# Reading a nanobody interface, swap by swap

A lone tyrosine stands among the charged and greasy side chains at this site, where helices lie beside an exposed strand. The target is a plasmid stabilization protein from Reichenbachiella, possibly just one domain of it, and the binder is a nanobody.

Target sequence: MAYAVEITKAAEEDIRDAYLFYTEQNNGLGHAFEVRLQQAIDSIHTFPFKSQTRFEQTRIIYLKKFPYGVHFRIDKSNSTILIVAVFHTSRDSDLWTTR

Starting nanobody: EVQLVESGGGLVQPGGSLRLSCAASGRTSSIKIMAWFRQAPGQEREFVAGIIIAIGLLLYADSVRGRFTNSRDNSKNTLYLQMNSLRAEDTAVYYCAANVGSSIGQMRDGDTADYWGQGTLVTVSS

Modelled complex:
Amino acid sequence: MAYAVEITKAAEEDIRDAYLFYTEQNNGLGHAFEVRLQQAIDSIHTFPFKSQTRFEQTRIIYLKKFPYGVHFRIDKSNSTILIVAVFHTSRDSDLWTTR
Amino acid sequence: EVQLVESGGGLVQPGGSLRLSCAASGRTSSIKIMAWFRQAPGQEREFVAGIIIAIGLLLYADSVRGRFTNSRDNSKNTLYLQMNSLRAEDTAVYYCAANVGSSIGQMRDGDTADYWGQGTLVTVSS
């Protein structure tokens, strides 16, 4: 069963902020971040139920080589995966409830 | 060089549905992002829905989320927008846009689009 993968405006802003942070250091680092993010999203699409829920219905998968997690929810009834945040791993888990 | 042609606009009553199509031609293998924008009379052009092709990531403006569905079917050169539960405020000229450059984090900004279609008019008459 294929799930559509969608992203919230807030999560898109998270991605843009992270990408700009790495690109300001050098363009190669921004590109590397994008590649690892794509791999994490592909993993969500392929194995959406592999990760454990962390808070309510929210699951997290982590990027390789970058200290970021992709936070997402699965809506089985609509076959939709919603990415709600892309947070640096040092961020307080209390922020998860704001998404 | 990429060319984009929208179709499927028309007149529809509130609560109705329409399906827009955007056919891409030319150097379509270079396209990384496709998106729909719309512009109502007297308003600035605004983002409606987009897709990052390489990762299949779908984005929606909050005003259309849950009502509109963006997709690329078996044809990788055609973007569809299924519009359901249409409202008077959805009345606008709808434009297809494509970006061949940077991908993630810039899809909602029309200033980054490399190619635009001519637009198709959607009128929701109450």

Structures and outcomes alike are computed, not measured, with each effect inferred by comparing predicted interfaces. Numbering is sequential along each chain, rather than by an antibody scheme. Residues belong to the binder unless marked as the target's. Each step modifies the reference, the best design so far.

## CDR3 against the helices

At the start, CDR2 pairs with the target's strand while CDR3 lies against its helices. What happens when CDR3 takes S102F, S103N, I104K and R108N together?

Result: The variant is expected to be a weaker binder, with no reliable pose. In the reference, S102 grazes target Y19, S103 hydrogen-bonds to target E34, I104 nestles against target I15, E34 and L37, and R108 forms a salt bridge with target E12. No single swap can be blamed.

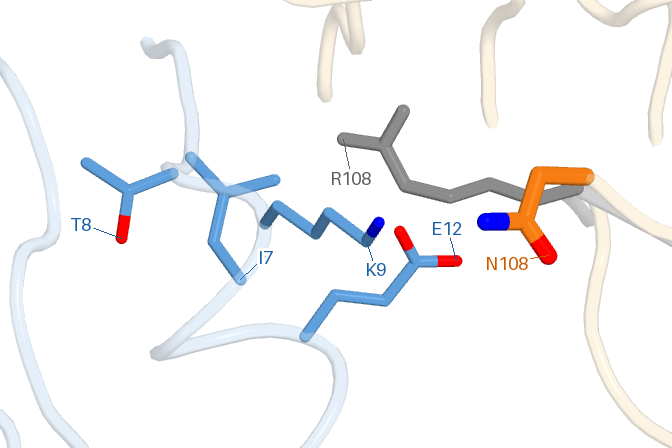
R108N is overlaid on the earlier pose near target K9 and E12, with the old side chain gray, the new one orange and target residues blue. Dashes in these pictures mark polar contacts in a single prediction; the text counts only contacts that most of the models share.

What about R108K alone?

Result: The modelled interaction gets weaker, and the pose becomes uncertain. Besides its salt bridge, arginine rests against target K9 and E12. Lysine keeps the charge, so arginine's reach or broad, flat tip probably matters too.

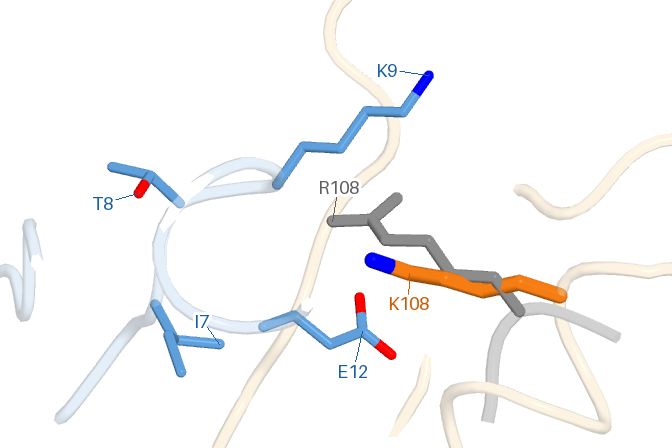
R108K is overlaid on the earlier pose beside target K9 and E12.

## CDR2 and the exposed strand

How do L57H and L58R fare in CDR2?

Result: The pair is computed to be unfavorable, leaving no dependable placement. L57 normally leans on target V5 and I7, while L58 makes backbone hydrogen bonds to both and touches target E6. More polar side chains may suit this largely greasy stretch poorly.

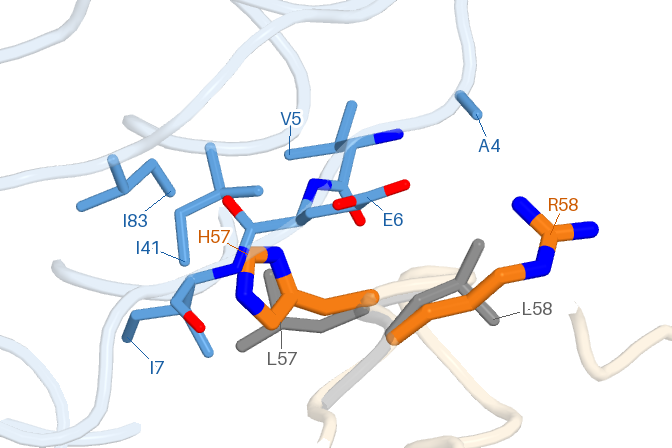
L57H and L58R are overlaid on the earlier pose along target V5, E6 and I7.

And L57Y with I104E?

Result: This variant is predicted to bind more weakly and has no trustworthy pose. Tyrosine may crowd target V5 and I7, and glutamate would bring negative charge beside target E34. Either could be responsible.

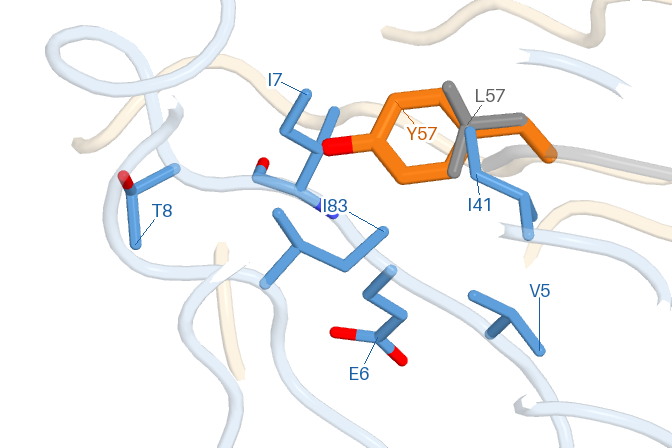
L57Y is overlaid on the earlier pose near target V5, I7 and I41.

What follows from L58V plus S103H?

Result: A weaker binder is expected, again without a clear pose. Valine shortens the side chain against target E6, while histidine replaces the serine bonded to target E34. Their effects cannot be separated.

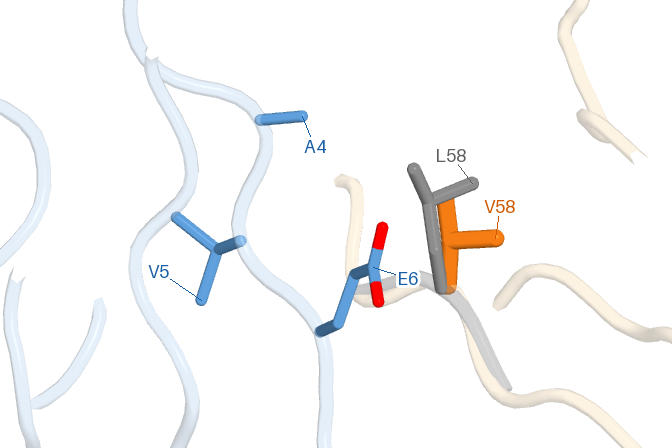
L58V is overlaid on the earlier pose beside target A4, V5 and E6.

What if A54Q, I55N, L58H and G105Q arrive together?

Result: The modelled interaction weakens, and its geometry is unresolved. In the reference, A54 skims target Q38, I55 presses on it, L58 pairs with the strand, and the G105 backbone bonds to target R16. Losing hydrophobic surface is one possible cause.

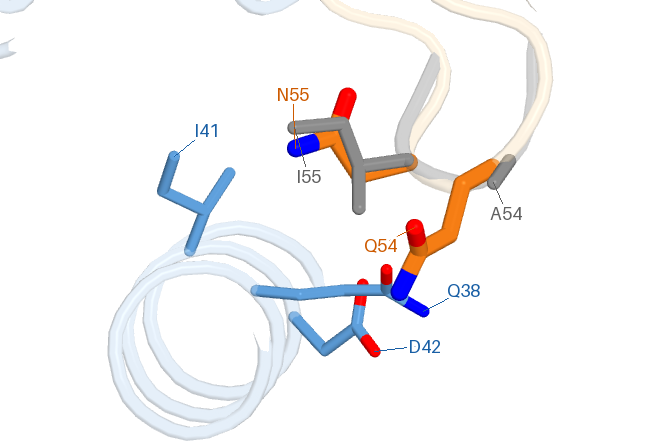
I55N and A54Q are overlaid on the earlier pose near target Q38, I41 and D42.

How does the combination I55L, L59G, S103N and R108I do?

Result: It is computed to be unfavorable, with no convincing pose. The swaps alter the contacts with target Q38 and E34, strip away the leucine lying on target I7 and E12, and remove the charge that pairs with target E12.

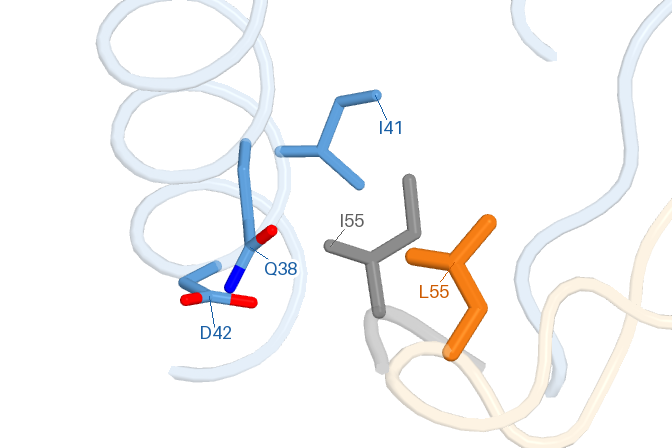
I55L is overlaid on the earlier pose near target Q38, I41 and D42.

## Around the rim

What does M107H do in CDR3?

Result: The nanobody is predicted to bind more tightly, and this becomes the reference. Both side chains only brush target E12, so local contacts do not explain the gain. Elsewhere, I55 adds a backbone hydrogen bond to target H45, suggesting a small resettling.

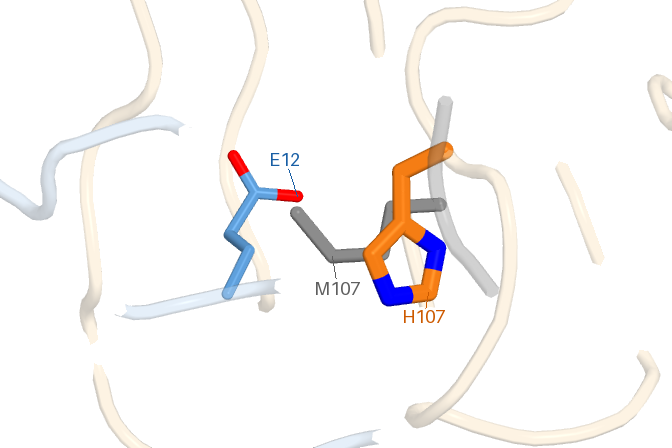
M107H is shown beside target E12.

What about S30I, over in CDR1?

Result: The modelled interaction is essentially unchanged, so the swap is not kept. Neither residue makes lasting contact with the target.

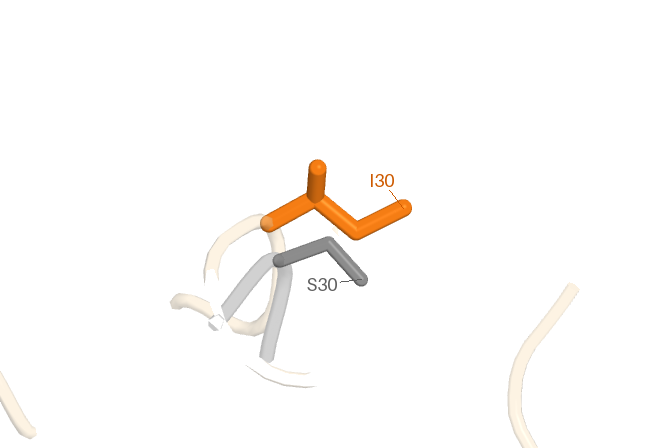
S30I is shown, with no target residue close enough to draw.

## The strand and the helical face

How does L58I fare on the strand?

Result: It is expected to make a weaker binder. The backbone bonds to target V5 and I7 and the contact with target E6 all persist, and R65 even gains a hydrogen bond to the backbone of target I7. The contacts leave the decline unexplained.

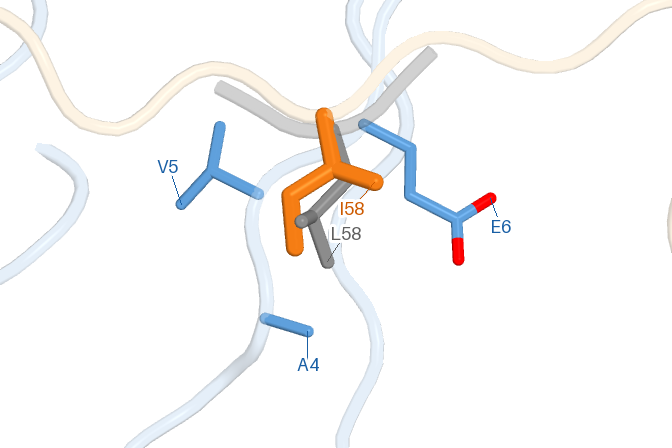
L58I is shown beside target A4, V5 and E6.

What happens with S103N and I104T?

Result: Binding is predicted to be weaker, and the pose shifts. In this reference, S103 has no stable contact, nor does its replacement. I104 lies against target I15, Y19 and E34, whereas threonine holds none of them. Lost hydrophobic packing is a plausible cause, though the pair does not isolate it.

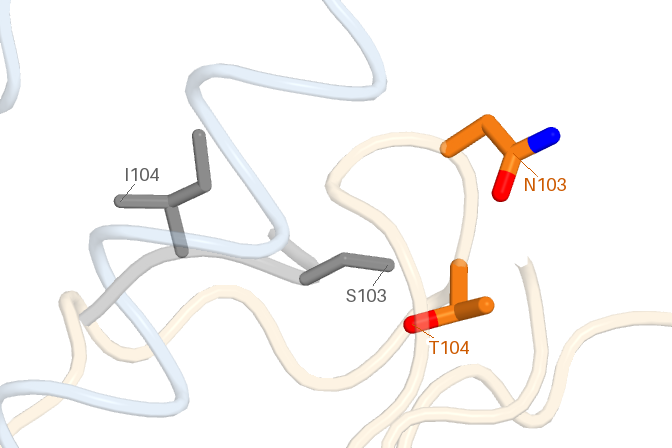
I104T and S103N are shown with the old binder overlaid on the new pose and no target residue close enough to draw.

And S103F by itself?

Result: The modelled interaction gets stronger, giving a new reference. Phenylalanine reaches target E34, probably covering the nonpolar stem of that side chain where serine is too short. G56 also gains a backbone hydrogen bond to target H45, and L57 meets target I83.

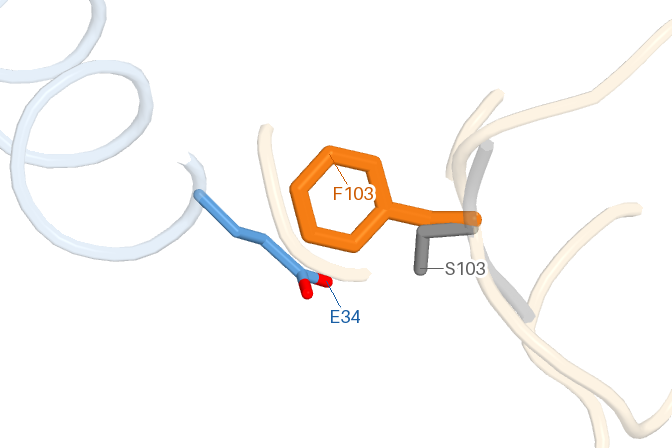
S103F is shown against target E34.

With F103 in place, what does L58I do?

Result: It is computed to be about neutral and is left behind. The strand contacts again stay the same. The same swap can thus fare differently in different backgrounds, though isoleucine helps in neither.

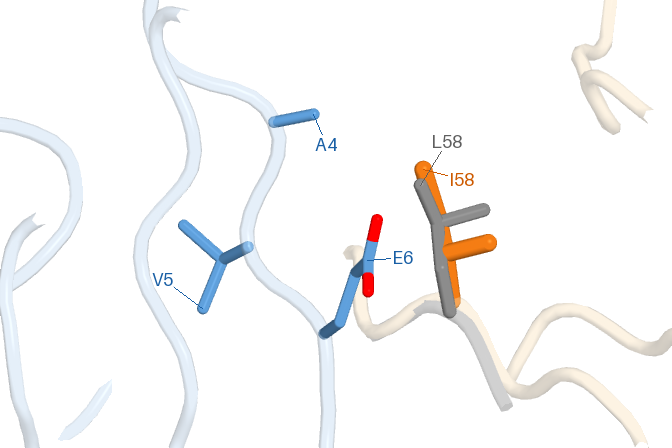
L58I is shown along target A4, V5 and E6.

## Both loops along the helices

What comes of A54K, F103Y, G105M and G110P together?

Result: This design is expected to be a stronger binder, and all four swaps carry forward. Glycine 105 only skirts target E12 and R16, but methionine spreads across target R16, Y19 and L20. Y103 stays on target E34, position 54 trades a backbone bond to target Q38 for packing, and position 110 remains out of contact.

H107 gains a hydrogen bond to target E12, while the G56 and L57 contacts just acquired disappear, as does a bond from R108 to the backbone of target I7. Methionine's added surface is an appealing explanation, but the credit belongs to the group.

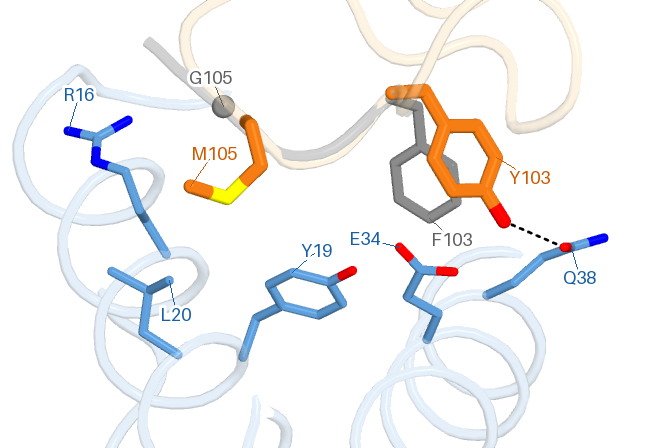
F103Y and G105M are shown with target R16, Y19, L20, E34 and Q38.

How does R108K fare in this setting?

Result: It is predicted to bind far more weakly. Lysine retains the salt bridge to target E12 but loses the packing on target K9 and E12. New contacts appear, including a D62 salt bridge to target K9, yet L58 loses its backbone bond to target I7 and R65 its salt bridge to target E6. Arginine's shape seems to help hold the wider interface in place.

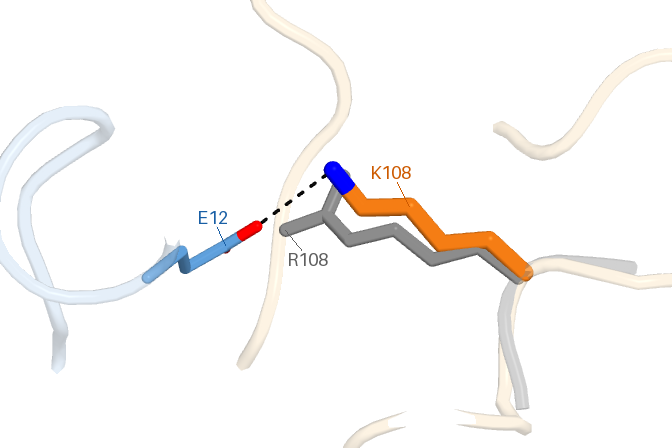
R108K is shown near target E12, with the old binder overlaid on the new pose.

What about V100K with Y103F?

Result: The modelled interaction holds about level, so the reference stays. Position 100 is out of contact either way. Phenylalanine touches target L37 and Q38 as well as E34, and L57 reaches target E6, but extra contacts bring no clear gain.

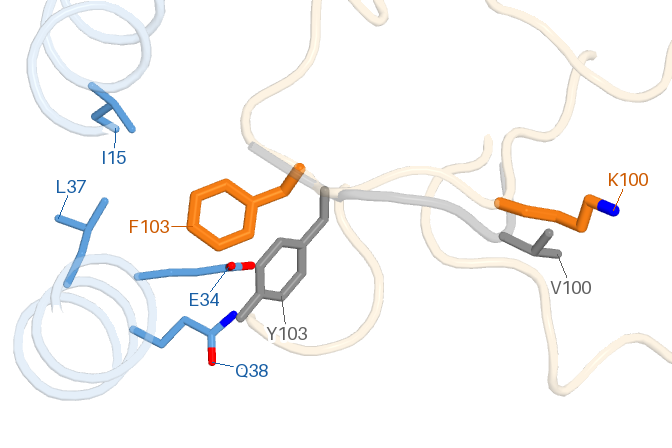
Y103F and V100K are shown with target I15, E34, L37 and Q38.

What do G101E and H107A do?

Result: The pair is computed to be favorable and is kept. Position 101 has no persistent contact before or after, and alanine gives up histidine's hydrogen bond and packing with target E12. Elsewhere, I55 reaches target D42, L57 reaches target E6, and the S102 backbone bonds to target Q38. K54 loses its packing on target Q38, and I104 its packing on target Y19 and E34. The benefit may be indirect, and neither swap can claim it alone.

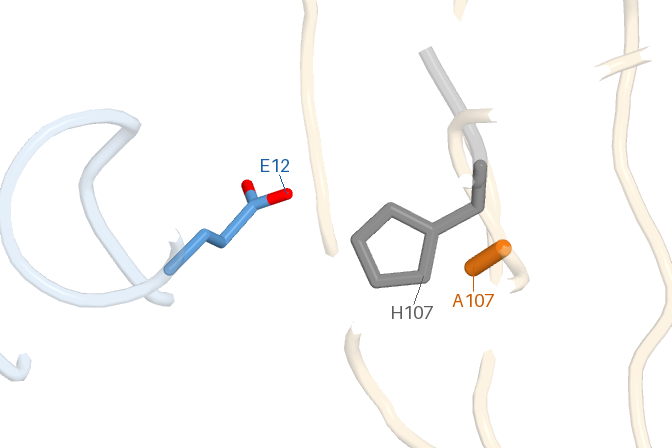
H107A is shown beside target E12.

## The whole interface

The best design carries A54K, G101E, S103Y, G105M, M107A and G110P. It is predicted to bind far more tightly than the start, with a confidently modelled interface.

Final nanobody: EVQLVESGGGLVQPGGSLRLSCAASGRTSSIKIMAWFRQAPGQEREFVAGIIIKIGLLLYADSVRGRFTNSRDNSKNTLYLQMNSLRAEDTAVYYCAANVESYIMQARDPDTADYWGQGTLVTVSS

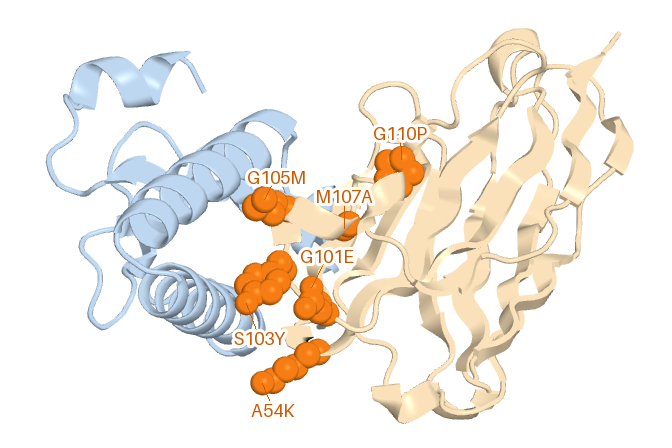
The final complex shows the target in pale blue, the binder in pale orange and side chains that differ from the start as orange spheres.

Along the strand, the predictions favor backbone pairing of L58 with target V5 and I7, flanked by hydrophobic L57 and L59. Framework Y60 rests on target E6, and R65 pairs with its charge. Nearby, I55 covers target Q38, I41 and D42.

On the helices, they favor hydrophobic I104 against target I15 and L37, and an aromatic ring at 103 over target E34. The final tyrosine also touches target Y19 and hydrogen-bonds to target H31, although phenylalanine appears comparable. M105 covers target R16 and Y19, but is never tested alone. Position 108 calls for arginine opposite target E12.

The clearest thing to avoid is lysine at 108, despite its matching charge. Polar or charged replacements at 55, 57, 58 and 104 also look unpromising, though that evidence comes only from combined swaps.